Engineer: What does the starting design look like in the complex? It is a nanobody against a Streptomyces levanase, possibly just one domain of the enzyme.

The target sequence is: MSWENAPGGKRYMIGWMNNWDYGQSIPTSPWRSAQSIPREMALRTINGRIRLTSKPVGSLESLRNKRPITASDVTVKNTSKPLIGPAAGNKALDIEATFSLKDADRFGLKARTGAGGEETVIGYDTTTQELYVDRTHSGAVDFNSTFPGVQTAPLKAKNGKVKLRILVDWSSVEVFGGNGEAVITDQIFPDPSSTGVEVFAEGGTATLDHMQAWQLKSIWR

The starting nanobody is: QVQLVESGGGLVQAGGSLRLSCAASGITVNTYAMAWYRQDPGKQRALVARILGVGIPTYDDSVKGRFTISRDNAKNTVHLQMNSLKPEDTAVYYCNAGTRLYDEDYWGQGTQVTVSS

Modelled complex:
């Protein structure tokens, strides 16, 4: 479902995250779909090409709590480090993170970490220059053979950095890379207690320059 | 069809230089981890140098400061400049293109480098 906001010529979109290939196999009621966060869409020139970009609408920042969890200058090499533990965790988070490139093959954040080692990986692959979300271990994934998978979107680093905005909710992850030129939205079914966030790097070193993670207030609860 | 074709190998005296080239077709080198491996007789291939799609190189410690990996995106080629060669650098050198994300791993036929003392 989408809306167009005439003032300023911008378009706003609210979408349902069900993939029609597996919508009837979702372990929740067939009448329930995750409602995605409203988005601001624009045509922009990126790397010499015109592209459609998508960003969360600015009004979503009003749902942030006052005191974000922060991390700065966290270096990881071939490992994961916790940033937000389950006791402090919240299912609904708005995360802004900036990474500096080093020599890692992959780096990023793992969200909804917890029970049984489940995790949803939000990463950047430096070999292919792509943002990716890996939900193969994100919780309940066995209900449809096409559900487990890795979603990708091209994203070039800017000034040796990769910037991500990650919106985590009960049953969804939405990731905006750069200035919105890369967007991935995935439905996930993790254990409700899985509320951890970790930073990781594989095949070398990456630095998380800065992260802020706000708990989001319920917009209707 | 992916092909990687190496060239530039040969016989050289210790202290000399060689430049290896890897021409790629069927892939775009800046969306792969491009690498040079070398293989001594009876041993497994060992990583020599690697360049990521983002352009960051890494090297085995035994070649740091002597070897340089580079990429020419316009010609879709990867190079290994080998300076201050030692007899220990004698091996078959292979070009490799890989992605873990798509589970891809491609190899060239190899080119012989022989360094005489």
């Amino acid at each position: 479902m989408s809306w167009e906001n005439a003032p300023g010529g911008k378009r706003y979109m609210i979408g349902w995250m069900n993939n029609w290939d597996y919508g009837q196999s979702i372990p929740t009621s067939p009448w329930r779909s995750a409602q995605s966060i409203p988005r601001e869409m624009a045509l922009r020139t990126i790397n010499g090409r015109i592209r459609l970009t998508s960003k969360p609408v600015g009004s979503l920042e009003s749902l942030r709590n006052k005191r974000p969890i922060t991390a700065s200058d966290v270096t990881v090499k071939n490992t994961s480090k916790p940033l937000i533990g389950p006791a402090a965790g919240n299912k609904a988070l708005d995360i802004e993170a900036t990474f500096s490139l080093k020599d890692a093959d992959r780096f990023g954040l793992k969200a909804r970490t917890g029970a049984g080692g489940e995790e949803t990986v939000i990463g950047y692959d430096t070999t292919t220059q792509e943002l990716y979300v890996d939900r193969t271990h994100s919780g309940a994934v066995d209900f449809n053979s096409t559900f487990p998978g890795v979603q990708t979107a091209p994203l070039k680093a800017k000034n040796g950095k990769v910037k991500l905005r990650i919106l985590v909710d009960w049953s969804s992850v939405e990731v905006f890379g750069g200035n919105g030129e890369a967007v991935i939205t995935d439905q996930i079914f993790p254990d409700p207690s899985s509320t951890g966030v970790e930073v990781f790097a594989e095949g070398g070193t990456a630095t998380l320059d800065h992260m802020q993670a706000w708990q989001l207030k319920s917009i209707w609860r | 069809q992916v092909q990687l074709v190496e060239s530039g190998g040969g016989l050289v005296q210790a202290g000399g230089s060689l430049r290896l080239s890897c021409a790629a077709s069927g892939i775009t080198v800046n969306t792969y981890a491009m690498a040079w491996y070398r293989q001594d007789p009876g041993k497994q291939r060992a990583l020599v140098a690697r360049i990521l799609g983002v352009g960051i190189p890494t090297y085995d410690d035994s070649v740091k400061g002597r070897f340089t990996i580079s990429r020419d995106n316009a010609k879709n080629t990867v190079h290994l400049q080998m300076n201050s060669l030692k007899p220990e650098d004698t091996a078959v050198y292979y070009c490799n293109a890989g992605t873990r994300l798509y589970d891809e791993d491609y190899w060239g036929q190899g080119t012989q480098v022989t360094v005489s003392s």

Analyst: All structures and outcomes here are model predictions, so experiments might show something different. Numbering runs sequentially along each chain, with no antibody scheme.

The binder's CDR1 and CDR2 make backbone hydrogen bonds to the target's Thr126, Thr127 and Gln129. CDR2 also rests against the target's loop from Leu101 to Asp103, and its Arg50 forms a salt bridge with target Asp105. In CDR3, Arg100 pairs with target Glu202, while the binder's Leu101 and Tyr102 lie against strands carrying Glu130 and Thr152. This design is the first baseline.

Engineer: What does Y32S do in CDR1?

Analyst: Predicted affinity decreases sharply, and the candidate has no reliable placement. The binder's Tyr32 makes a backbone-to-backbone hydrogen bond with target Thr127, which serine could also make. The large side chain may support the loop's shape, but the contacts don't show that.

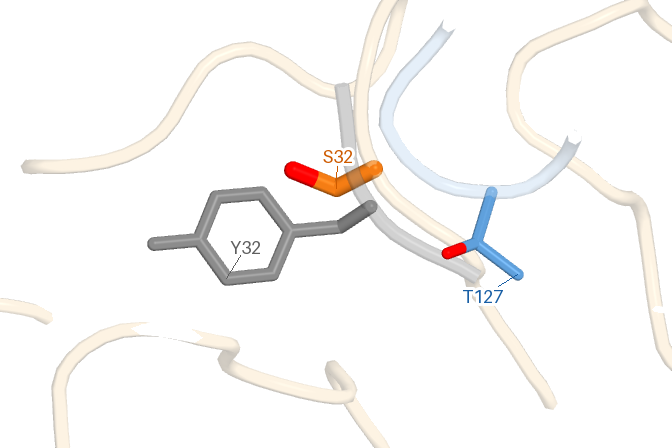
Y32S is laid onto the earlier pose by target Thr127, with the old side chain gray, the new one orange and target residues blue. Dashes in these pictures mark polar contacts in a single prediction; the text follows the consensus of the predictions, so the two can differ.

Engineer: And Y32F at the same position?

Analyst: It scores far below the baseline too, with an uncertain pose. Phenylalanine keeps the ring and lacks only the hydroxyl, so bulk alone appears insufficient. The backbone bond to target Thr127 doesn't explain this sensitivity.

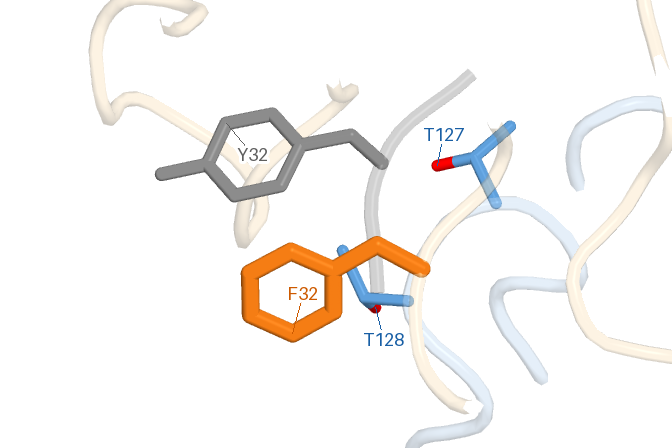
Y32F is shown with target Thr127 and Thr128.

Engineer: How about T31R in CDR1 together with I56V in CDR2?

Analyst: Predicted affinity increases, and this candidate becomes the baseline. The binder's Thr31 only grazes target Thr127 and Thr128, whereas the longer Arg31 hydrogen-bonds to the Thr128 backbone. Binder position 56 shifts from the target's Leu101 and Lys102 to Asp103. The binder's Arg100 also gains a salt bridge with target Asp105. With both substitutions arriving together, neither gets sole credit.

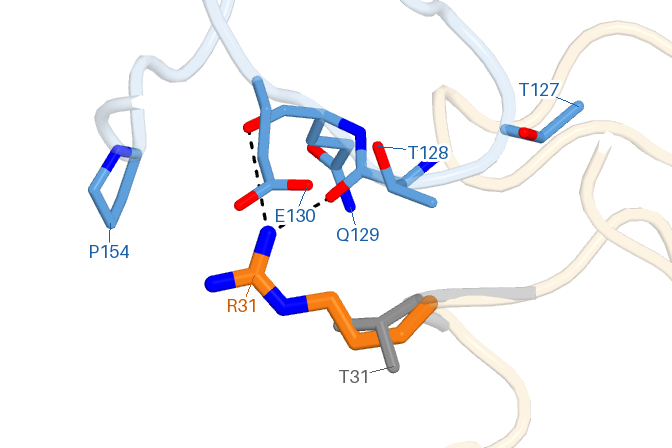
T31R is shown with target Thr127, Thr128, Gln129, Glu130 and Pro154.

Engineer: What happens with R100G in CDR3?

Analyst: The candidate scores far below the new baseline and cannot be placed reliably. The binder's Arg100 lies against target Asp105, forms a salt bridge with it, and has a backbone hydrogen bond with target Arg106. Glycine removes the charge and packing and allows more flexibility, any of which could matter.

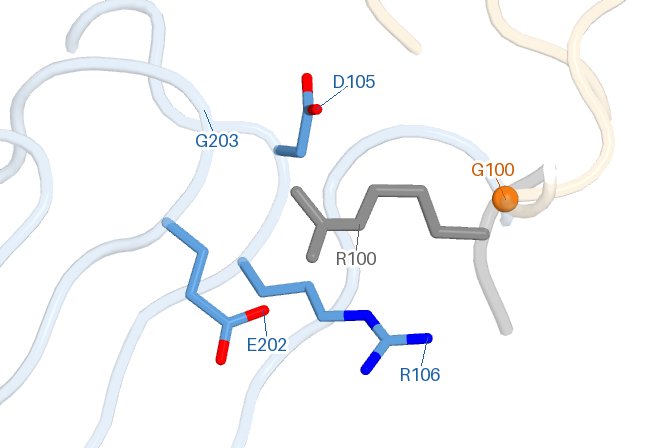
R100G is laid onto the earlier pose among target Asp105, Arg106, Glu202 and Gly203.

Engineer: Where does L52D, in CDR2, come out?

Analyst: Far below the baseline, with no dependable pose. The binder's Leu52 sits against target Asp103 and Thr126. Aspartate probably gives up that nonpolar packing while bringing a negative charge close to an already acidic patch.

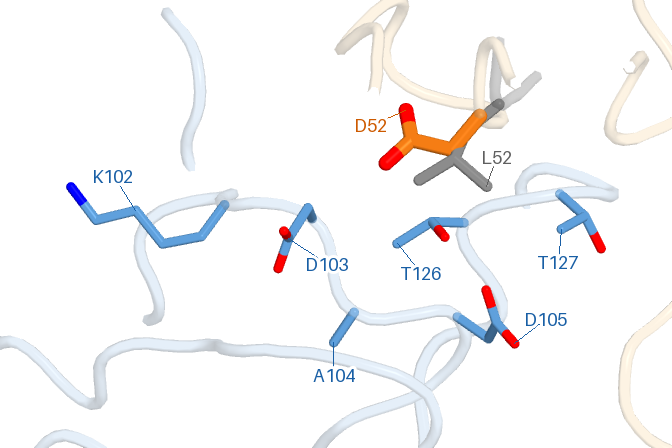
L52D is laid onto the earlier pose near target Asp103, Asp105 and Thr126.

Engineer: What about Y32D in CDR1 with V54Q in CDR2?

Analyst: Predicted affinity decreases greatly, and the placement is unresolved. The binder's Val54 nestles among target Leu101, Tyr124, Thr126 and Gln129 and shares a backbone hydrogen bond with Thr126. A longer, polar glutamine may fit poorly there. However, losing the binder's Tyr32 is already costly, so V54Q's share is unknown.

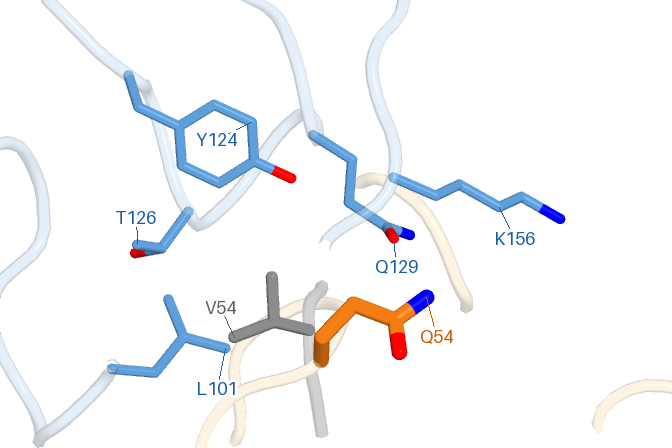
V54Q is laid onto the earlier pose among target Leu101, Tyr124, Thr126 and Gln129.

Engineer: How does R31K compare?

Analyst: It scores below the baseline. The binder's hydrogen bond to the target's Thr128 backbone disappears, and Lys31 only skims Thr127 and Thr128, as threonine does. Lysine keeps the positive charge, so arginine's reach and broad hydrogen-bonding tip seem to be what helps.

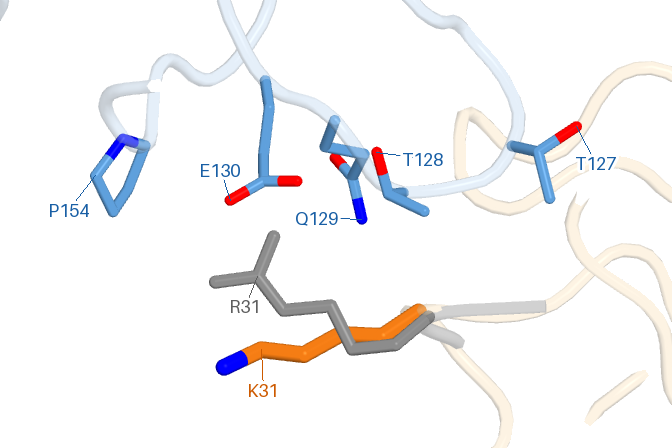
R31K is shown near target Thr127, Thr128 and Glu130.

Engineer: And N30Q in CDR1 combined with R50K in CDR2?

Analyst: There is a large decrease in predicted affinity, with no trustworthy pose. In the baseline, the binder's Asn30 has a backbone hydrogen bond with target Gln129, and its Arg50 pairs with target Asp105. The shorter lysine might not preserve that salt bridge, but the two effects cannot be separated.

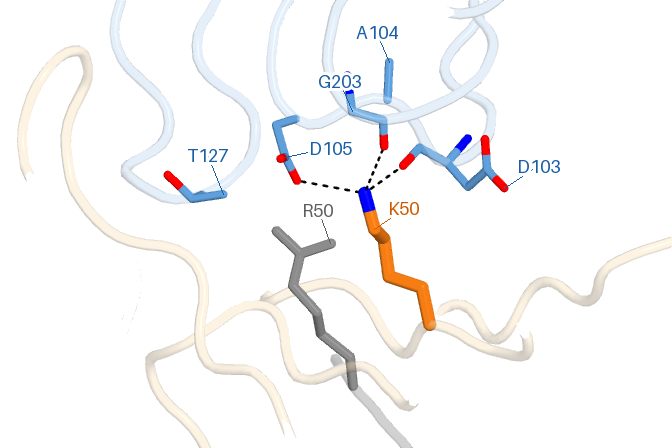
R50K is shown near target Asp103, Asp105 and Thr127.

Engineer: What does R100L give?

Analyst: Predicted affinity decreases steeply, and the binder's position is uncertain. Leucine offers surface for packing but cannot replace the salt bridge from binder Arg100 to target Asp105. That suggests the site needs more than a filled space.

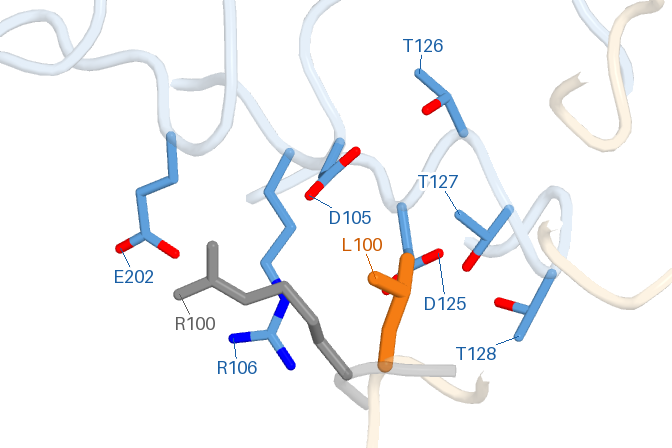
R100L is laid onto the earlier pose near target Asp105, Arg106 and Glu202.

Engineer: How do V54T in CDR2 and L101D in CDR3 fare together?

Analyst: The pair scores far below the baseline, without a settled pose. Threonine keeps the shape of binder Val54 but adds a hydroxyl beside target Leu101 and Tyr124. The binder's own Leu101 rests on target Asp125, Tyr132 and Thr152, where aspartate could lose packing and meet a like charge. Either substitution may be responsible.

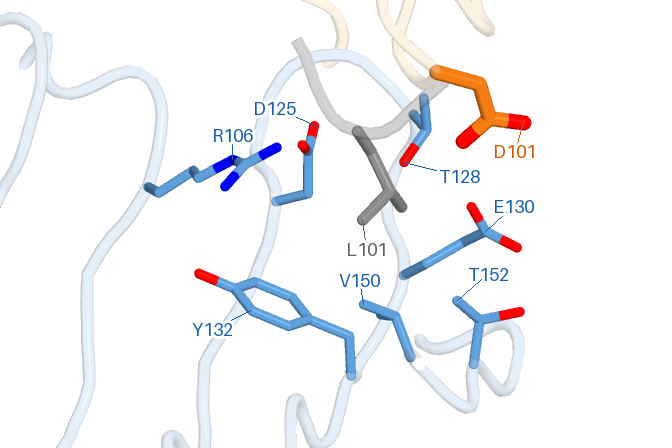
L101D is laid onto the earlier pose near target Asp125, Glu130, Tyr132 and Thr152.

Engineer: What about R100P?

Analyst: A large decrease in predicted affinity follows, and no clear pose emerges. Like glycine and leucine, proline cannot form the binder's salt bridge to target Asp105. It also constrains the backbone, which may disturb the hydrogen bond with target Arg106.

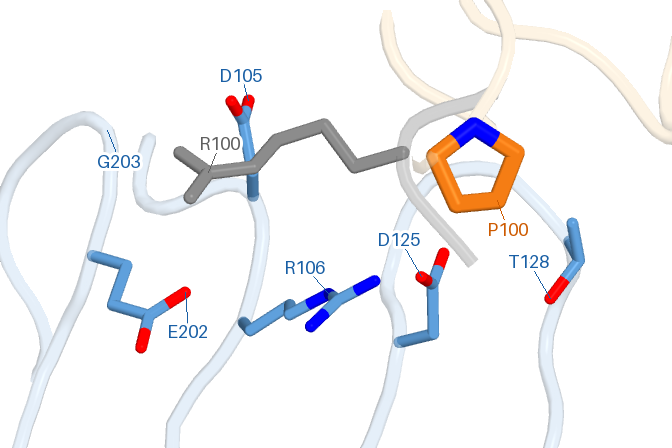
R100P is laid onto the earlier pose near target Asp105, Arg106 and Glu202.

Engineer: Take N30D with R100F. What is the result?

Analyst: This candidate scores far below the baseline, and its placement is unreliable. The binder's Asn30 meets target Gln129 through a backbone bond that aspartate could keep. Phenylalanine removes the binder's charge facing target Asp105, which makes it the likelier cause, though this pair alone cannot establish that.

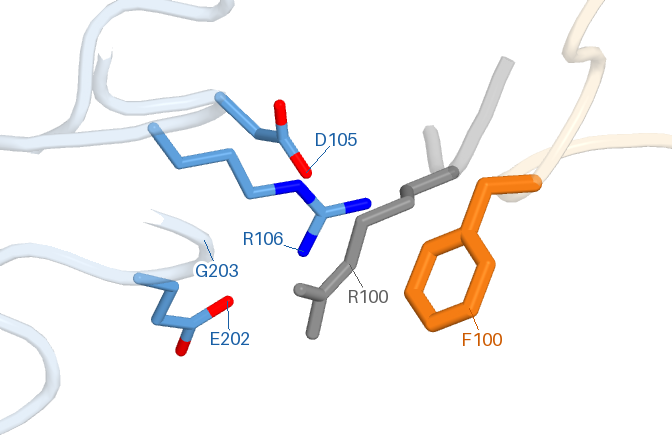
R100F is laid onto the earlier pose among target Asp105, Arg106, Glu202 and Gly203.

Engineer: And N30D by itself?

Analyst: Predicted affinity increases, so N30D joins T31R and I56V in the baseline. That points to R100F as the problem in the pair. The binder's Asp30 keeps the same backbone bond with target Gln129, so the contacts don't explain the gain. The binder's Arg100 loses its salt bridge to target Asp105 and now pairs with Glu202.

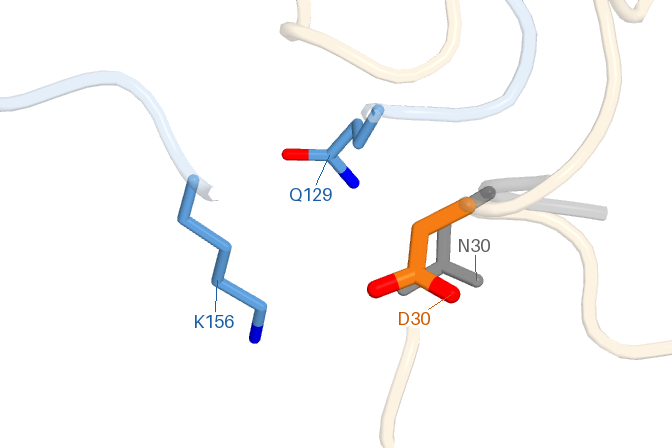
N30D is shown with target Gln129 and Lys156.

Engineer: What do Y32F and R100L do on this baseline?

Analyst: Together they score far below it, with the pose in doubt. The binder's Tyr32 has its backbone bond to target Thr127, and its Arg100 has a salt bridge that leucine cannot make. Each substitution is costly alone on an earlier baseline, so both may contribute.

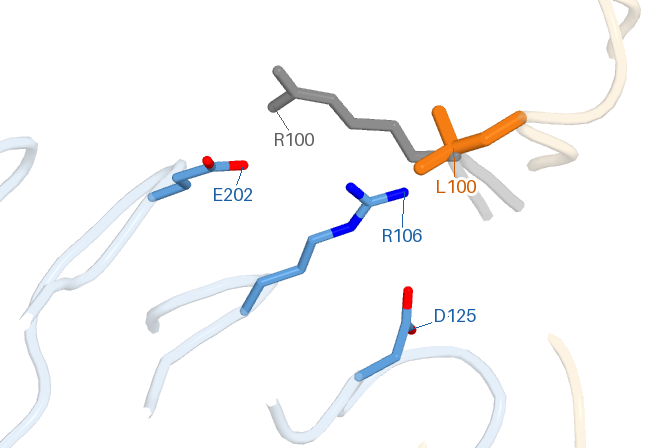
R100L is laid onto the earlier pose near target Arg106, Asp125 and Glu202.

Engineer: How does R100L alone do with the binder's Asp30 present?

Analyst: Again predicted affinity decreases sharply, leaving no reliable placement. Here the binder's Arg100 lies against target Arg106, despite their like charges, and bonds with it through the backbone. Leucine would relieve the repulsion but forfeit the salt bridge with target Glu202, apparently a poor trade.

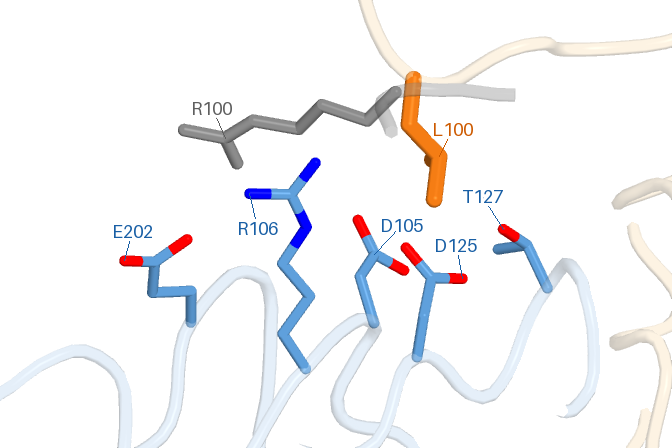
R100L is laid onto the earlier pose near target Asp105, Arg106 and Glu202.

Engineer: What about G98N with E104L, both in CDR3?

Analyst: Predicted affinity is essentially unchanged, and the baseline stays. Binder position 98 just brushes target Thr127 as either glycine or asparagine, and position 104 makes no lasting target contact with either side chain. Both probably have little to gain or lose at the interface.

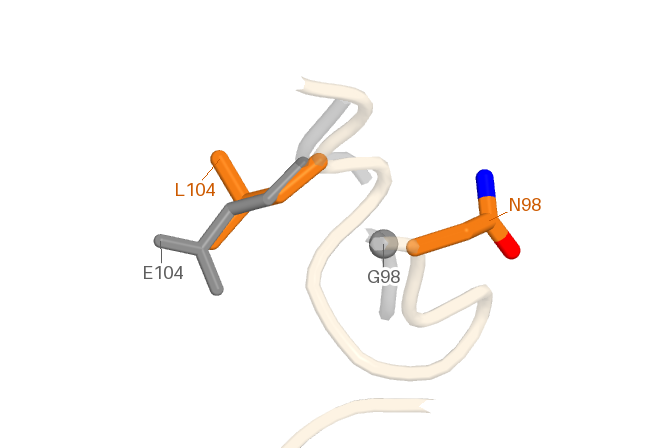
G98N and E104L are shown, with no target residue close enough to be drawn.

Engineer: And G98N paired with R100L?

Analyst: It scores far below the baseline and cannot be positioned with confidence. The binder's Gly98 has only slight contact with target Thr127, and G98N is tolerated alongside E104L. Losing binder Arg100 and its salt bridge to target Glu202 is the probable cause.

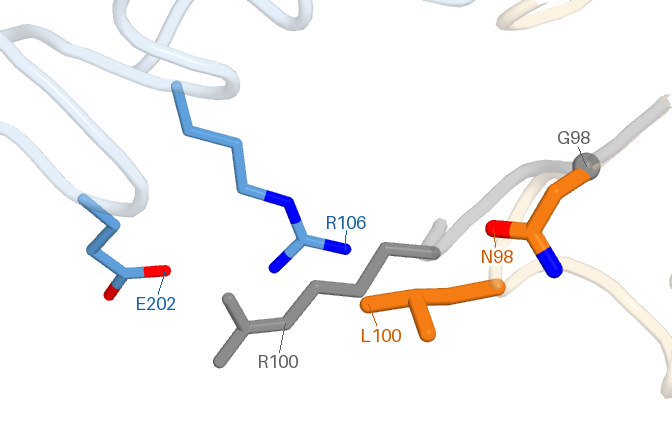
R100L and G98N are laid onto the earlier pose, with target Arg106 and Glu202.

Engineer: Which design is best overall?

Analyst: The one carrying N30D, T31R and I56V. It scores far above the starting design, and its predicted interface is confident. In that complex, the binder's Arg31 also forms a salt bridge with target Glu130.

Its sequence is: QVQLVESGGGLVQAGGSLRLSCAASGITVDRYAMAWYRQDPGKQRALVARILGVGVPTYDDSVKGRFTISRDNAKNTVHLQMNSLKPEDTAVYYCNAGTRLYDEDYWGQGTQVTVSS

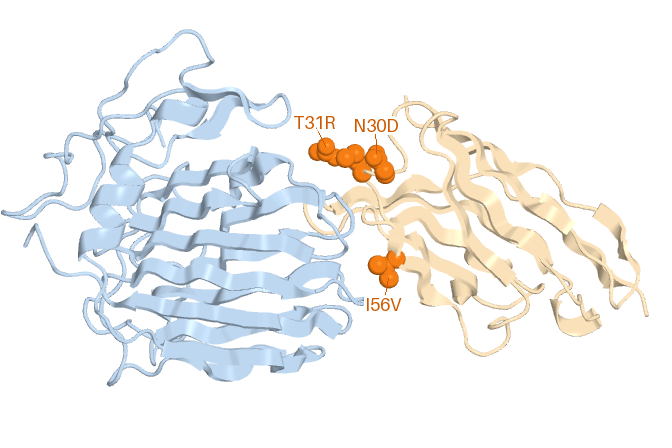
The whole final complex shows the target in pale blue, the binder in pale orange and the side chains that differ from the start as orange spheres.

Engineer: So what does this target want from a binder?

Analyst: The predictions favor backbone hydrogen bonds from binder positions 30, 31, 32, 53 and 54 along the target's stretch from Thr126 to Gln129, with arginines meeting the surrounding acidic residues. On the binder, Arg31 reaches the target's Thr128 backbone and Glu130, Arg50 meets Asp105, and Arg100 meets Glu202. Aspartate is preferred to asparagine at binder position 30, and tyrosine to the alternatives tried at 32, though the contacts explain neither preference.

Nonpolar packing comes from the binder's Leu52, Val54, Val56 and Leu101, while its Tyr102 hydrogen-bonds to target Glu130 and Thr152. The evidence for binder positions 50, 54, 56 and 101 comes only from paired substitutions, and Tyr102 is never varied.

In the binder, the predictions argue against uncharged residues at 100, aspartate at 52, lysine at 31 and replacing Tyr32, even with phenylalanine.